Interviewer: The target is a chemotaxis protein histidine kinase from Litoreibacter: MLNWSRVAELKDDLGAEDFQEVTALFLEEVEEKLAALGDAPPADDLHFLKGSAANLGFEGFRAMCERMEQMPAAPPVAELHALYQQSKTAFLEGLQT

The starting antibody Fv, with heavy (HC) and light (LC) chains each numbered sequentially, is: VH: EVQLQQSGAELVRPGALVKLSCKASGFPSNDYKIHWVKQRPEQGLELIGWIQLDNGETIYDPKFQDKASITADTSSNTAYLQLSSLTSEDTAVYYCAREIIIFLGYWGQGTTLTVSS VL: DIKMTQSPSSMSASLGESVTITCKASRDIGRRLSWYQQKPWKSPKTLIYYADILTDGVPSRFSGSGSGQDYSLTISSLESDDTATYYCLQGYTDLWTFGSGTKLELK

A model of the two together, with the target as the first chain:
């Protein structure tokens, strides 16, 4: 679901203060893009979300974006929203440990 | 200590082939991208392309697609830039840089390539 | 393919002045823009990322701003050490694109 090795490396690269600011900005950006999606997301939007997910270590979300980008019978957009919320919750809870 | 160590300066003849290296050390993972950047004398920076070290995925600027080949050795965390059919236009400093989320946060020291007849 | 139009190509300014360098992207790049300083014979140094976040060790007289397609780097209270070439870089698409550079010289 999450790539915690990637998350830890990002925190080390940015430092604790910048890491908090950058991840908050990335989550906001992803949420804005998700909120603007219709029932047939453009391939460019899925590609953007996939890249953002990879950067944050949201591996489950990244894999679903990739699947939806590549496959004609992709999962419904509602499943993408649900997976994002699960990933965000796990991410924020994991940072507290 | 984290760093990108590039191979030494090269002096080569036109038409030759050269392979430049960029060794990444001190990083805890290898799922990041290494970008190759060209800078001709007194010119700007040009991105050639990148490689993701762990899976070998590459992207090239179309201008370099017939000139450059980017590869990696995952076991040594080393990226390579191979340049073929060299001409004087290939005389430049070549940098490698590691992507951090949305910017290039770590830079190698650069490798000077001189193509001279 | 995103074009980055950086201006001016060069400028001269006096110590203590403020200068502004601009970059315009050919499309909205979502604030995925970074600024680099390069001194002669040196690797570029990252100054600013995500349009306005300063990297560690960069003096607060450097500032970034912008959104959408229009971005700027402002250097206030110029010092002689600021003589360098400055580049913007968009990080929105798969292939990133540098601006053409701005050479800053102090009088």
């Amino acid at each position: 679901m999450l790539n915690w090795s990637r998350v830890a490396e990002l925190k080390d690269d940015l430092g604790a203060e910048d890491f908090q600011e950058v991840t908050a900005l990335f989550l906001e950006e992803v949420e804005e893009k998700l909120a603007a999606l219709g029932d047939a997301p453009p391939a460019d939007d899925l590609h953007f979300l996939k890249g953002s997910a990879a950067n944050l270590g949201f591996e489950g979300f990244r894999a679903m974006c990739e699947r939806m980008e590549q496959m004609p019978a992709a999962p419904p957009v509602a499943e993408l929203h649900a997976l994002y919320q699960q990933s965000k919750t796990a991410f924020l809870e994991g940072l507290q440990t | 200590e984290v760093q990108l160590q590039q191979s030494g300066a090269e002096l080569v003849r036109p038409g030759a082939l050269v392979k430049l290296s960029c060794k990444a050390s001190g990083f805890p993972s290898n799922d990041y991208k290494i970008h190759w950047v060209k800078q001709r004398p007194e010119q700007g920076l040009e991105l050639i392309g990148w490689i993701q070290l762990d899976n070998g995925e590459t992207i090239y600027d179309p201008k370099f697609q017939d000139k450059a080949s980017i590869t990696a050795d995952t076991s040594s965390n080393t990226a390579y830039l191979q340049l073929s059919s060299l001409t004087s236009e290939d005389t430049a400093v070549y940098y490698c840089a590691r992507e951090i989320i949305i910017f290039l946060g770590y830079w190698g020291q650069g490798t000077t390539l001189t193509v001279s007849s | 393919d995103i074009k980055m139009t950086q201006s001016p190509s060069s400028m001269s300014a006096s110590l203590g002045e403020s200068v502004t360098i601009t970059c315009k992207a050919s499309r909205d790049i979502g604030r995925r823009l970074s600024w680099y300083q390069q001194k002669p014979w040196k690797s570029p140094k990252t100054l600013i990322y995500y349009a306005d976040i300063l990297t560690d060790g960069v003096p607060s007289r450097f500032s970034g701003s912008g959104s959408g397609q229009d971005y700027s780097l402002t250097i206030s209270s110029l010092e002689s050490d600021d003589t360098a070439t400055y580049y913007c870089l968009q990080g929105y698409t798969d292939l990133w694109t540098f601006g053409s550079g701005t050479k800053l010289e102090l009088k």

Designer: All structures and shifts in binding here are computed, not measured.

Interviewer: How does predicted affinity respond to HC R98Y + LC R32Y?

Designer: It falls sharply, and no reliable pose emerges. HC Arg98 forms salt bridges with target Glu9 and Asp13, and LC Arg32 with target Glu29. Neutral tyrosines cannot replace that charge pairing, which may explain the loss.

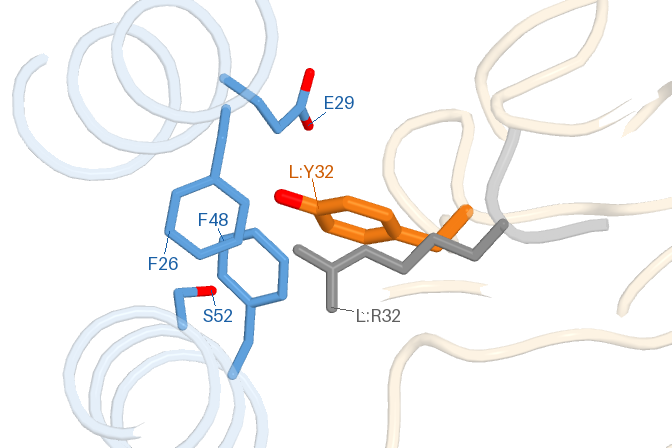
LC R32Y beside target Phe26, Glu29, Phe48 and Ser52, with the old side chain gray, the new one orange and target residues blue. The close-ups each come from a single predicted structure, whose polar contacts are dashed; some don't hold up in repeat predictions, and the text doesn't count them.

Interviewer: Does the HC F103L + LC D56Y candidate show enhanced affinity over the start?

Designer: No, predicted affinity is greatly diminished. HC Phe103 rests against target Leu14, while LC Asp56 sits near the similarly charged target Asp18. Lost aromatic packing may outweigh any relief from repulsion, but the new pose is too uncertain to tell.

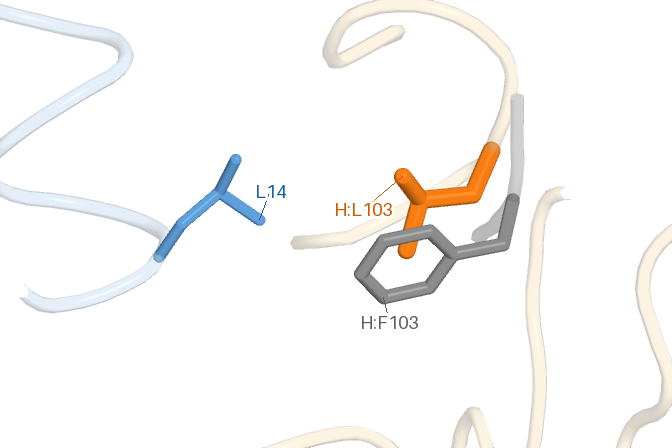
HC F103L beside target Leu14.

Interviewer: What happens to binding with HC Y32S?

Designer: It probably deteriorates badly, and the complex cannot be placed with confidence. HC Tyr32 only grazes target Arg6 and Glu9, so its contacts do not explain so large a drop.

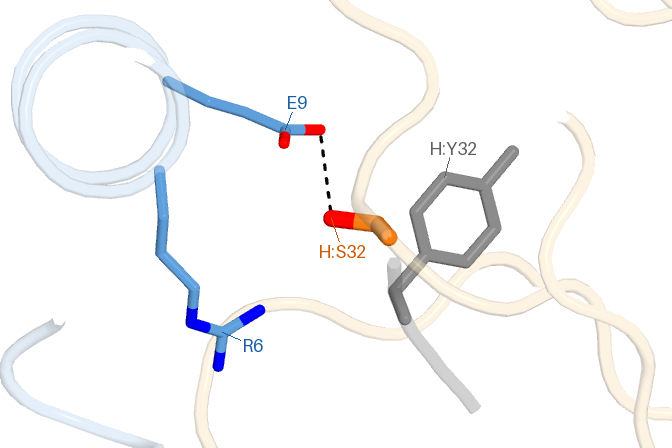
HC Y32S beside target Arg6 and Glu9.

Interviewer: Does HC D31Y + HC I101L make the binder stick better?

Designer: Yes, it improves predicted binding, and becomes the best design so far. HC Asp31 hydrogen-bonds to target Asn3 but lies near the negative target Glu9. Tyrosine removes that likely repulsion and makes a backbone hydrogen bond with target Arg6. HC Leu101 keeps isoleucine's contacts with target Leu10, Phe26 and Asn55. Elsewhere, HC Ile100 gains packing against target Leu14, and LC Ile53 leaves target Glu21. Neither change can be credited alone.

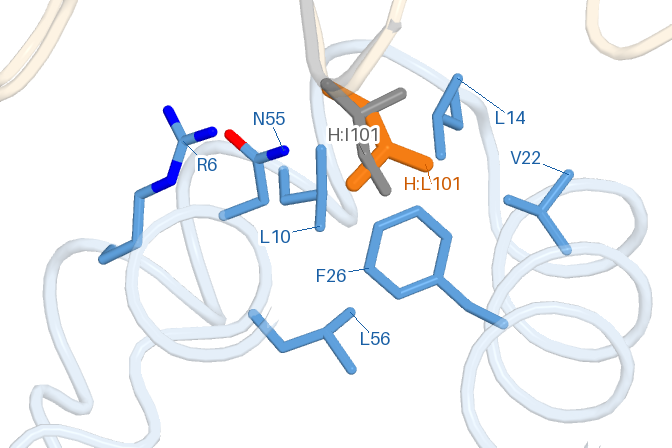
HC I101L among target residues including Leu10, Phe26 and Asn55.

Interviewer: On that new design, describe the effect of LC Y50N.

Designer: Predicted affinity falls steeply, leaving no dependable pose. LC Tyr50 lies against target Leu25 and hydrogen-bonds to target Glu29. Asparagine is polar too, but probably too short to do both jobs.

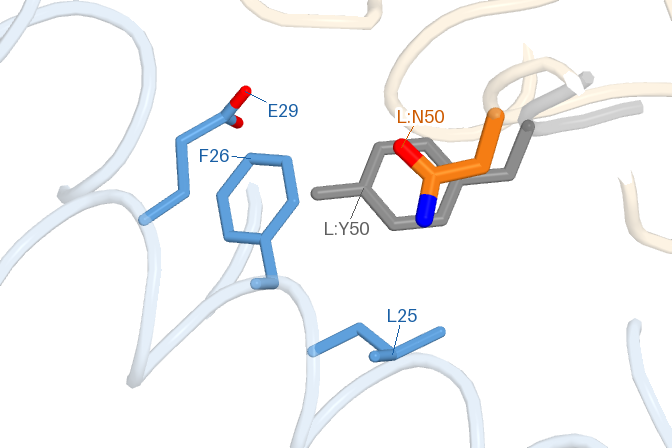
LC Y50N beside target Leu25, Phe26 and Glu29.

Interviewer: Does LC Y50M + LC D56I enhance affinity over the best design so far?

Designer: No, it is predicted to be much diminished. LC Met50 packs against target Leu25 and Phe26 but lacks tyrosine's hydrogen bond to target Glu29. LC Ile56 removes the like charge near target Asp18, yet only brushes target Leu14. HC Leu101 also loses its backbone bond with target Asn55, and LC Asp94 its packing against target His47. The new hydrophobic contact apparently cannot cover these losses.

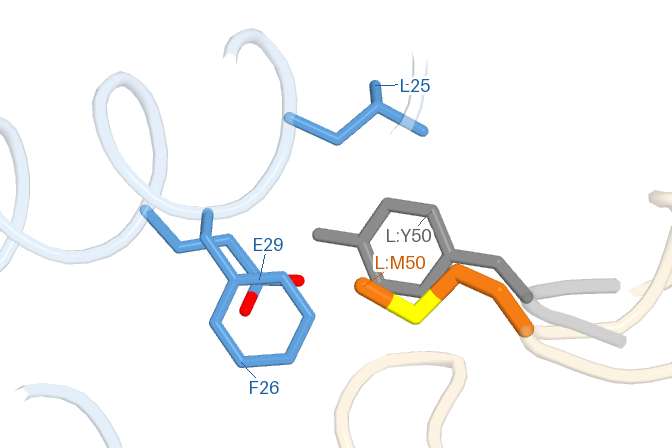
LC Y50M beside target Leu25, Phe26 and Glu29.

Interviewer: What happens when the binder carries HC P28N + LC D94N?

Designer: Binding probably deteriorates. HC Asn28 trades proline's packing against target Glu9 for a backbone hydrogen bond. LC Asn94 still touches target His47 but loses aspartate's hydrogen bond, perhaps because a neutral amide is a weaker acceptor than a carboxylate.

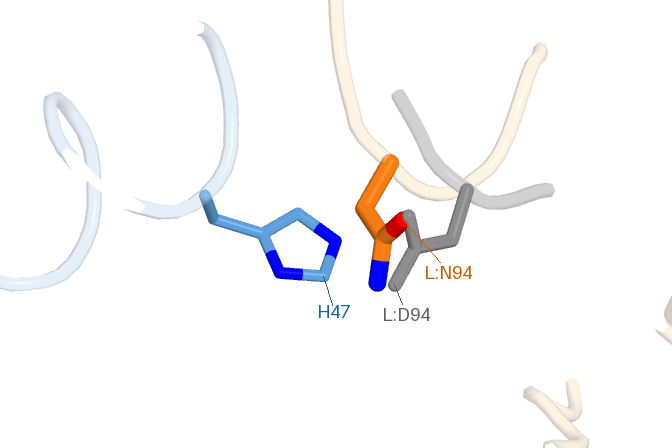
LC D94N beside target His47.

Interviewer: Would HC S29A + LC R32I give a tighter grip?

Designer: No, it makes predicted binding far worse, with no trustworthy pose. Alanine lacks the hydroxyl that HC Ser29 can offer target Glu9. Isoleucine might mimic the packing of LC Arg32 against target Phe26 and Phe48, but not its salt bridge to target Glu29 or hydrogen bond to target Ser52.

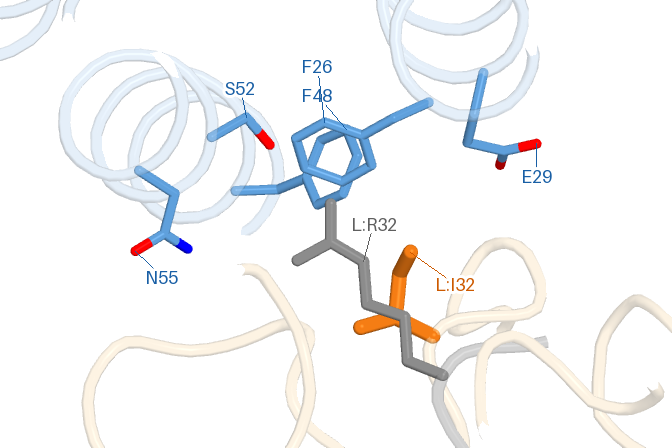
LC R32I beside target Phe26, Glu29, Phe48, Ser52 and Asn55.

Interviewer: Where does predicted affinity go with HC I100K + HC L101I?

Designer: It falls a long way, and the pose becomes uncertain. HC Ile100 packs against target Asp13 and Leu14. Lysine could pair with the aspartate, but probably suits the leucine poorly. The other change undoes part of the earlier successful pair and may also contribute.

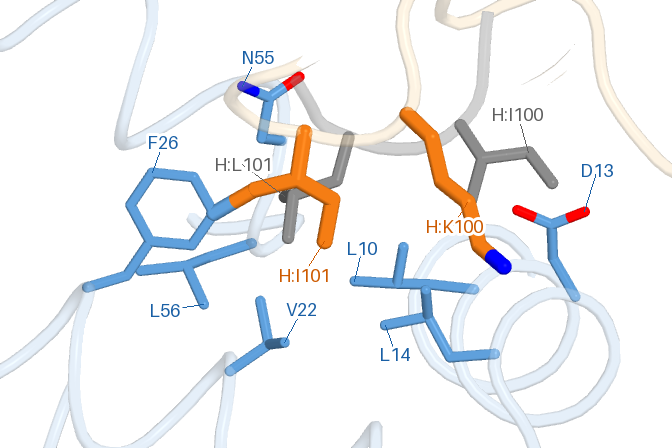
HC I100K + HC L101I among target residues including Leu10, Asp13, Leu14, Phe26 and Asn55.

Interviewer: Is affinity enhanced in the HC F27I + LC Y92N candidate?

Designer: No, modelled affinity is heavily diminished, without a convincing pose. LC Tyr92 leans on target Phe48, an aromatic pairing asparagine cannot reproduce. HC Phe27 merely skims target Glu9, though it might support its own loop.

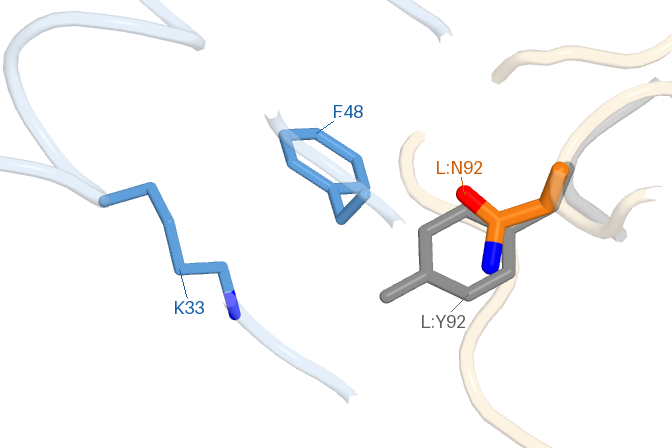
LC Y92N beside target Lys33 and Phe48.

Interviewer: What happens with HC Y32S, this time on the best design so far?

Designer: Binding probably improves, and the change is kept. Where tyrosine made only glancing contact, HC Ser32 hydrogen-bonds to target Arg6 and Glu9, including a backbone bond with the latter. HC Tyr31 gains packing against target Asn3 and Glu9, plus a backbone bond with that glutamate, and HC Arg98 is no longer close to the positive target Arg6.

This same change was strongly disfavored in the starting design, so its value appears to depend on HC D31Y + HC I101L. Perhaps a small neighbor lets HC Tyr31 settle against the helix.

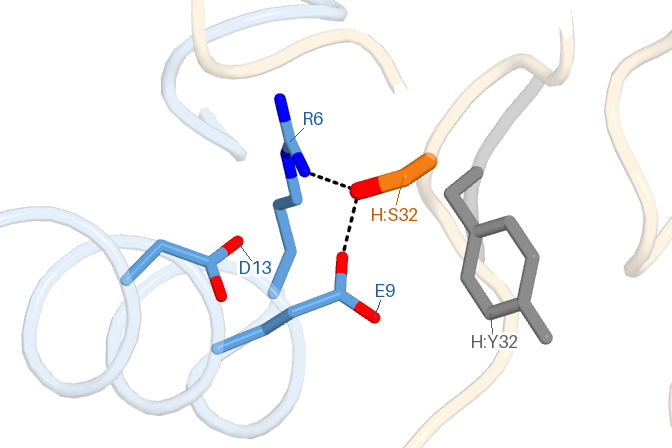
HC Y32S beside target Arg6, Glu9 and Asp13.

Interviewer: Does LC R32L + LC Y49K help it stick?

Designer: No, predicted binding is far worse. LC Leu32 keeps the packing against target Phe26 and Phe48 but loses arginine's polar links to target Glu29 and Ser52. LC Lys49 turns a hydrogen bond with target Asp18 into a salt bridge and still touches target Val22, but gives up target Leu14. HC Tyr31 also loses its hold on target Glu9. The new salt bridge seems too little compensation.

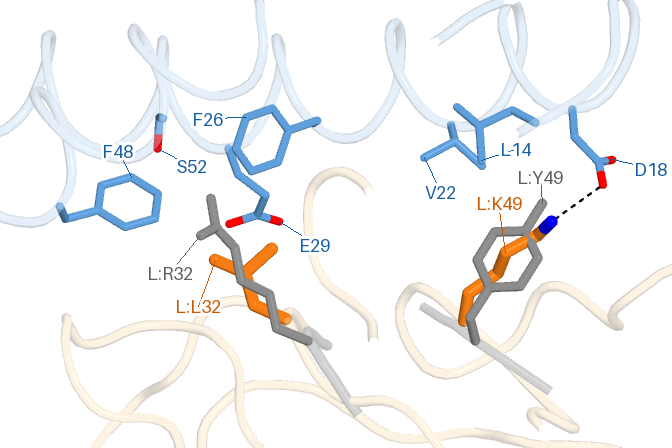
LC R32L + LC Y49K among target Leu14, Asp18, Val22, Phe26, Glu29, Phe48 and Ser52.

Interviewer: Describe the shift in affinity from HC R98F + LC D56S.

Designer: Predicted affinity falls drastically, and no clear pose remains. Phenylalanine cannot keep the salt bridges from HC Arg98 to target Glu9 and Asp13. That probably outweighs any benefit of removing the negative LC Asp56 from beside target Asp18.

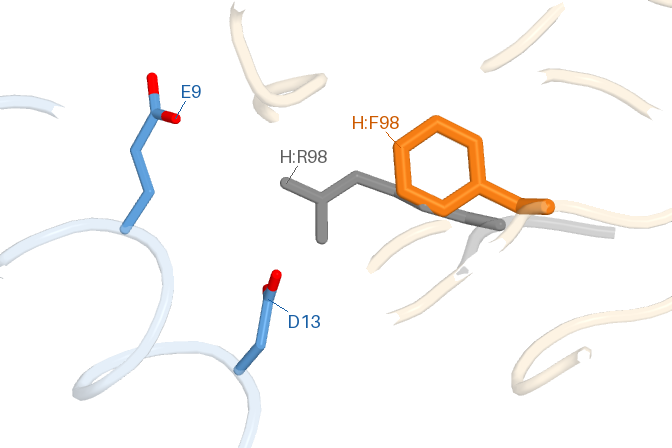
HC R98F beside target Glu9 and Asp13.

Interviewer: Does HC I102V + LC W96F show enhanced affinity over the best design so far?

Designer: Yes, predicted affinity is enhanced, and both changes carry forward. The smaller HC Val102 retains isoleucine's packing against target Phe26, while neither residue at LC position 96 touches the target consistently. HC Ile100 gains a backbone hydrogen bond with target Arg6 as HC Leu101 loses its own with target Asn55. Reduced bulk may let the loop resettle, but the contacts do not clearly explain the gain.

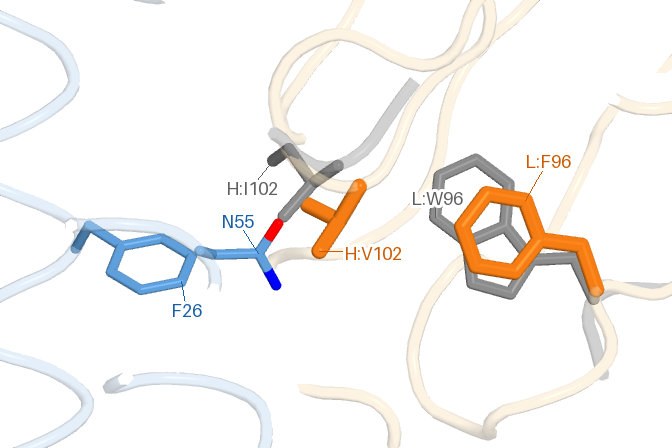
HC I102V + LC W96F with target Phe26 and Asn55.

Interviewer: What becomes of binding with HC P28A + HC L53M?

Designer: It probably stays level, so neither change is kept. HC Pro28 has no stable target contact by now, and alanine only brushes target Asp12. HC position 53 makes no lasting contact either way.

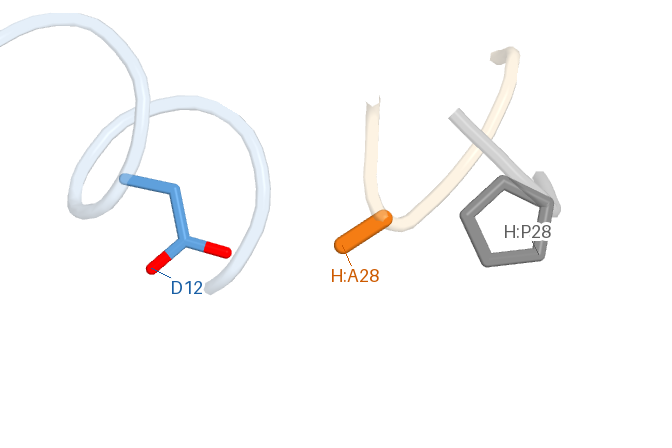
HC P28A beside target Asp12, with the old binder laid onto the new pose.

Interviewer: Does HC P28A + LC D52N make the binder stick better?

Designer: No, predicted binding stays roughly where it was, and the best design so far stands. HC Ala28 again grazes target Asp12, and neither residue at LC position 52 engages the target steadily. HC Tyr106 gains a hydrogen bond to target Asp13, without evident benefit.

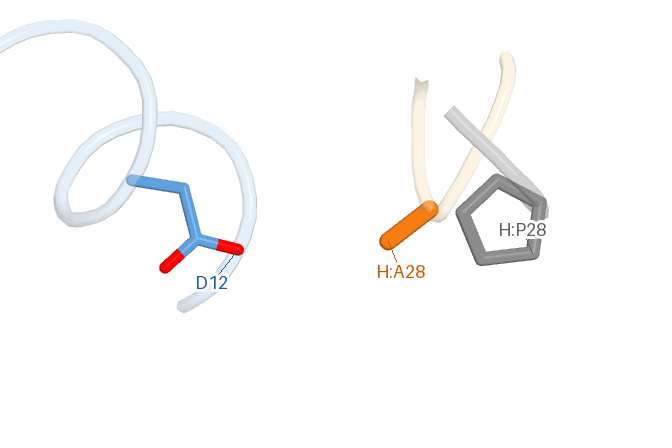
HC P28A beside target Asp12.

Interviewer: How does LC Y50L affect predicted affinity?

Designer: It falls markedly. Leucine keeps contact with target Phe26 and swaps target Leu25 for Val22, but loses the hydrogen bond to target Glu29. HC Pro28 and HC Tyr106 gain contacts, while HC Tyr31, HC Ile100 and LC Arg32 lose some. Together with the asparagine and methionine candidates, this suggests the site needs both tyrosine's ring and its hydroxyl.

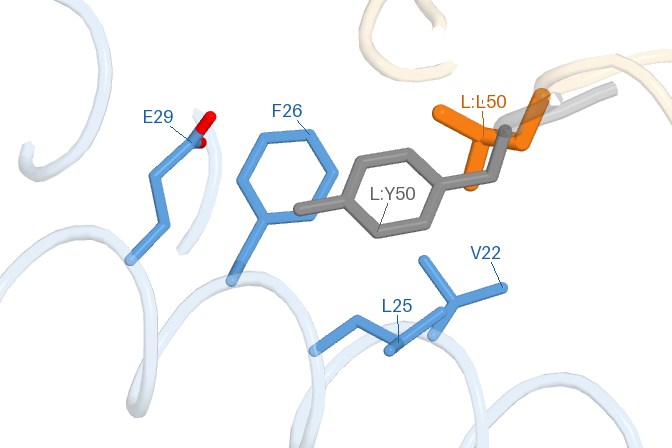
LC Y50L beside target Val22, Leu25, Phe26 and Glu29.

Interviewer: Which design is best overall?

Designer: The one carrying HC D31Y + HC Y32S + HC I101L + HC I102V + LC W96F. It has a confidently modelled interface and is predicted to bind far better than the start: VH: EVQLQQSGAELVRPGALVKLSCKASGFPSNYSKIHWVKQRPEQGLELIGWIQLDNGETIYDPKFQDKASITADTSSNTAYLQLSSLTSEDTAVYYCAREILVFLGYWGQGTTLTVSS VL: DIKMTQSPSSMSASLGESVTITCKASRDIGRRLSWYQQKPWKSPKTLIYYADILTDGVPSRFSGSGSGQDYSLTISSLESDDTATYYCLQGYTDLFTFGSGTKLELK

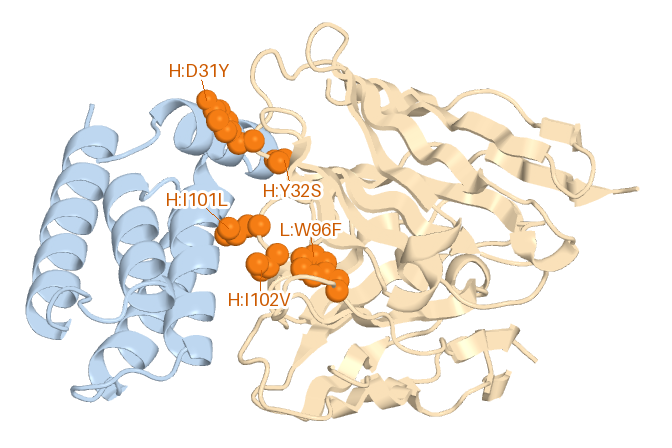
The final complex, with the target pale blue, the binder pale orange and side chains that differ from the start as orange spheres.

Interviewer: What does this target want from a binder?

Designer: The predictions favor charged and polar partners for its acidic residues, combined with packing on its hydrophobic helical surface. That means HC Arg98 for target Glu9 and Asp13, and LC Arg32 with LC Tyr50 for target Glu29. Nonpolar HC Ile100, Leu101, Val102 and Phe103 cover target Leu10, Leu14 and Phe26. LC Tyr49 and LC Tyr92 bring rings to target Val22 and Phe48, and LC Asp94 hydrogen-bonds to target His47. Near target Arg6 and Glu9, small, polar HC Ser32 is favored, but only in the design already carrying HC Tyr31 and HC Leu101.

They argue against removing those arginines, replacing LC Tyr50, or trading interface hydrogen bonds for packing alone. Most changes came in pairs, so the evidence for individual residues is firmest at LC position 50 and HC position 32.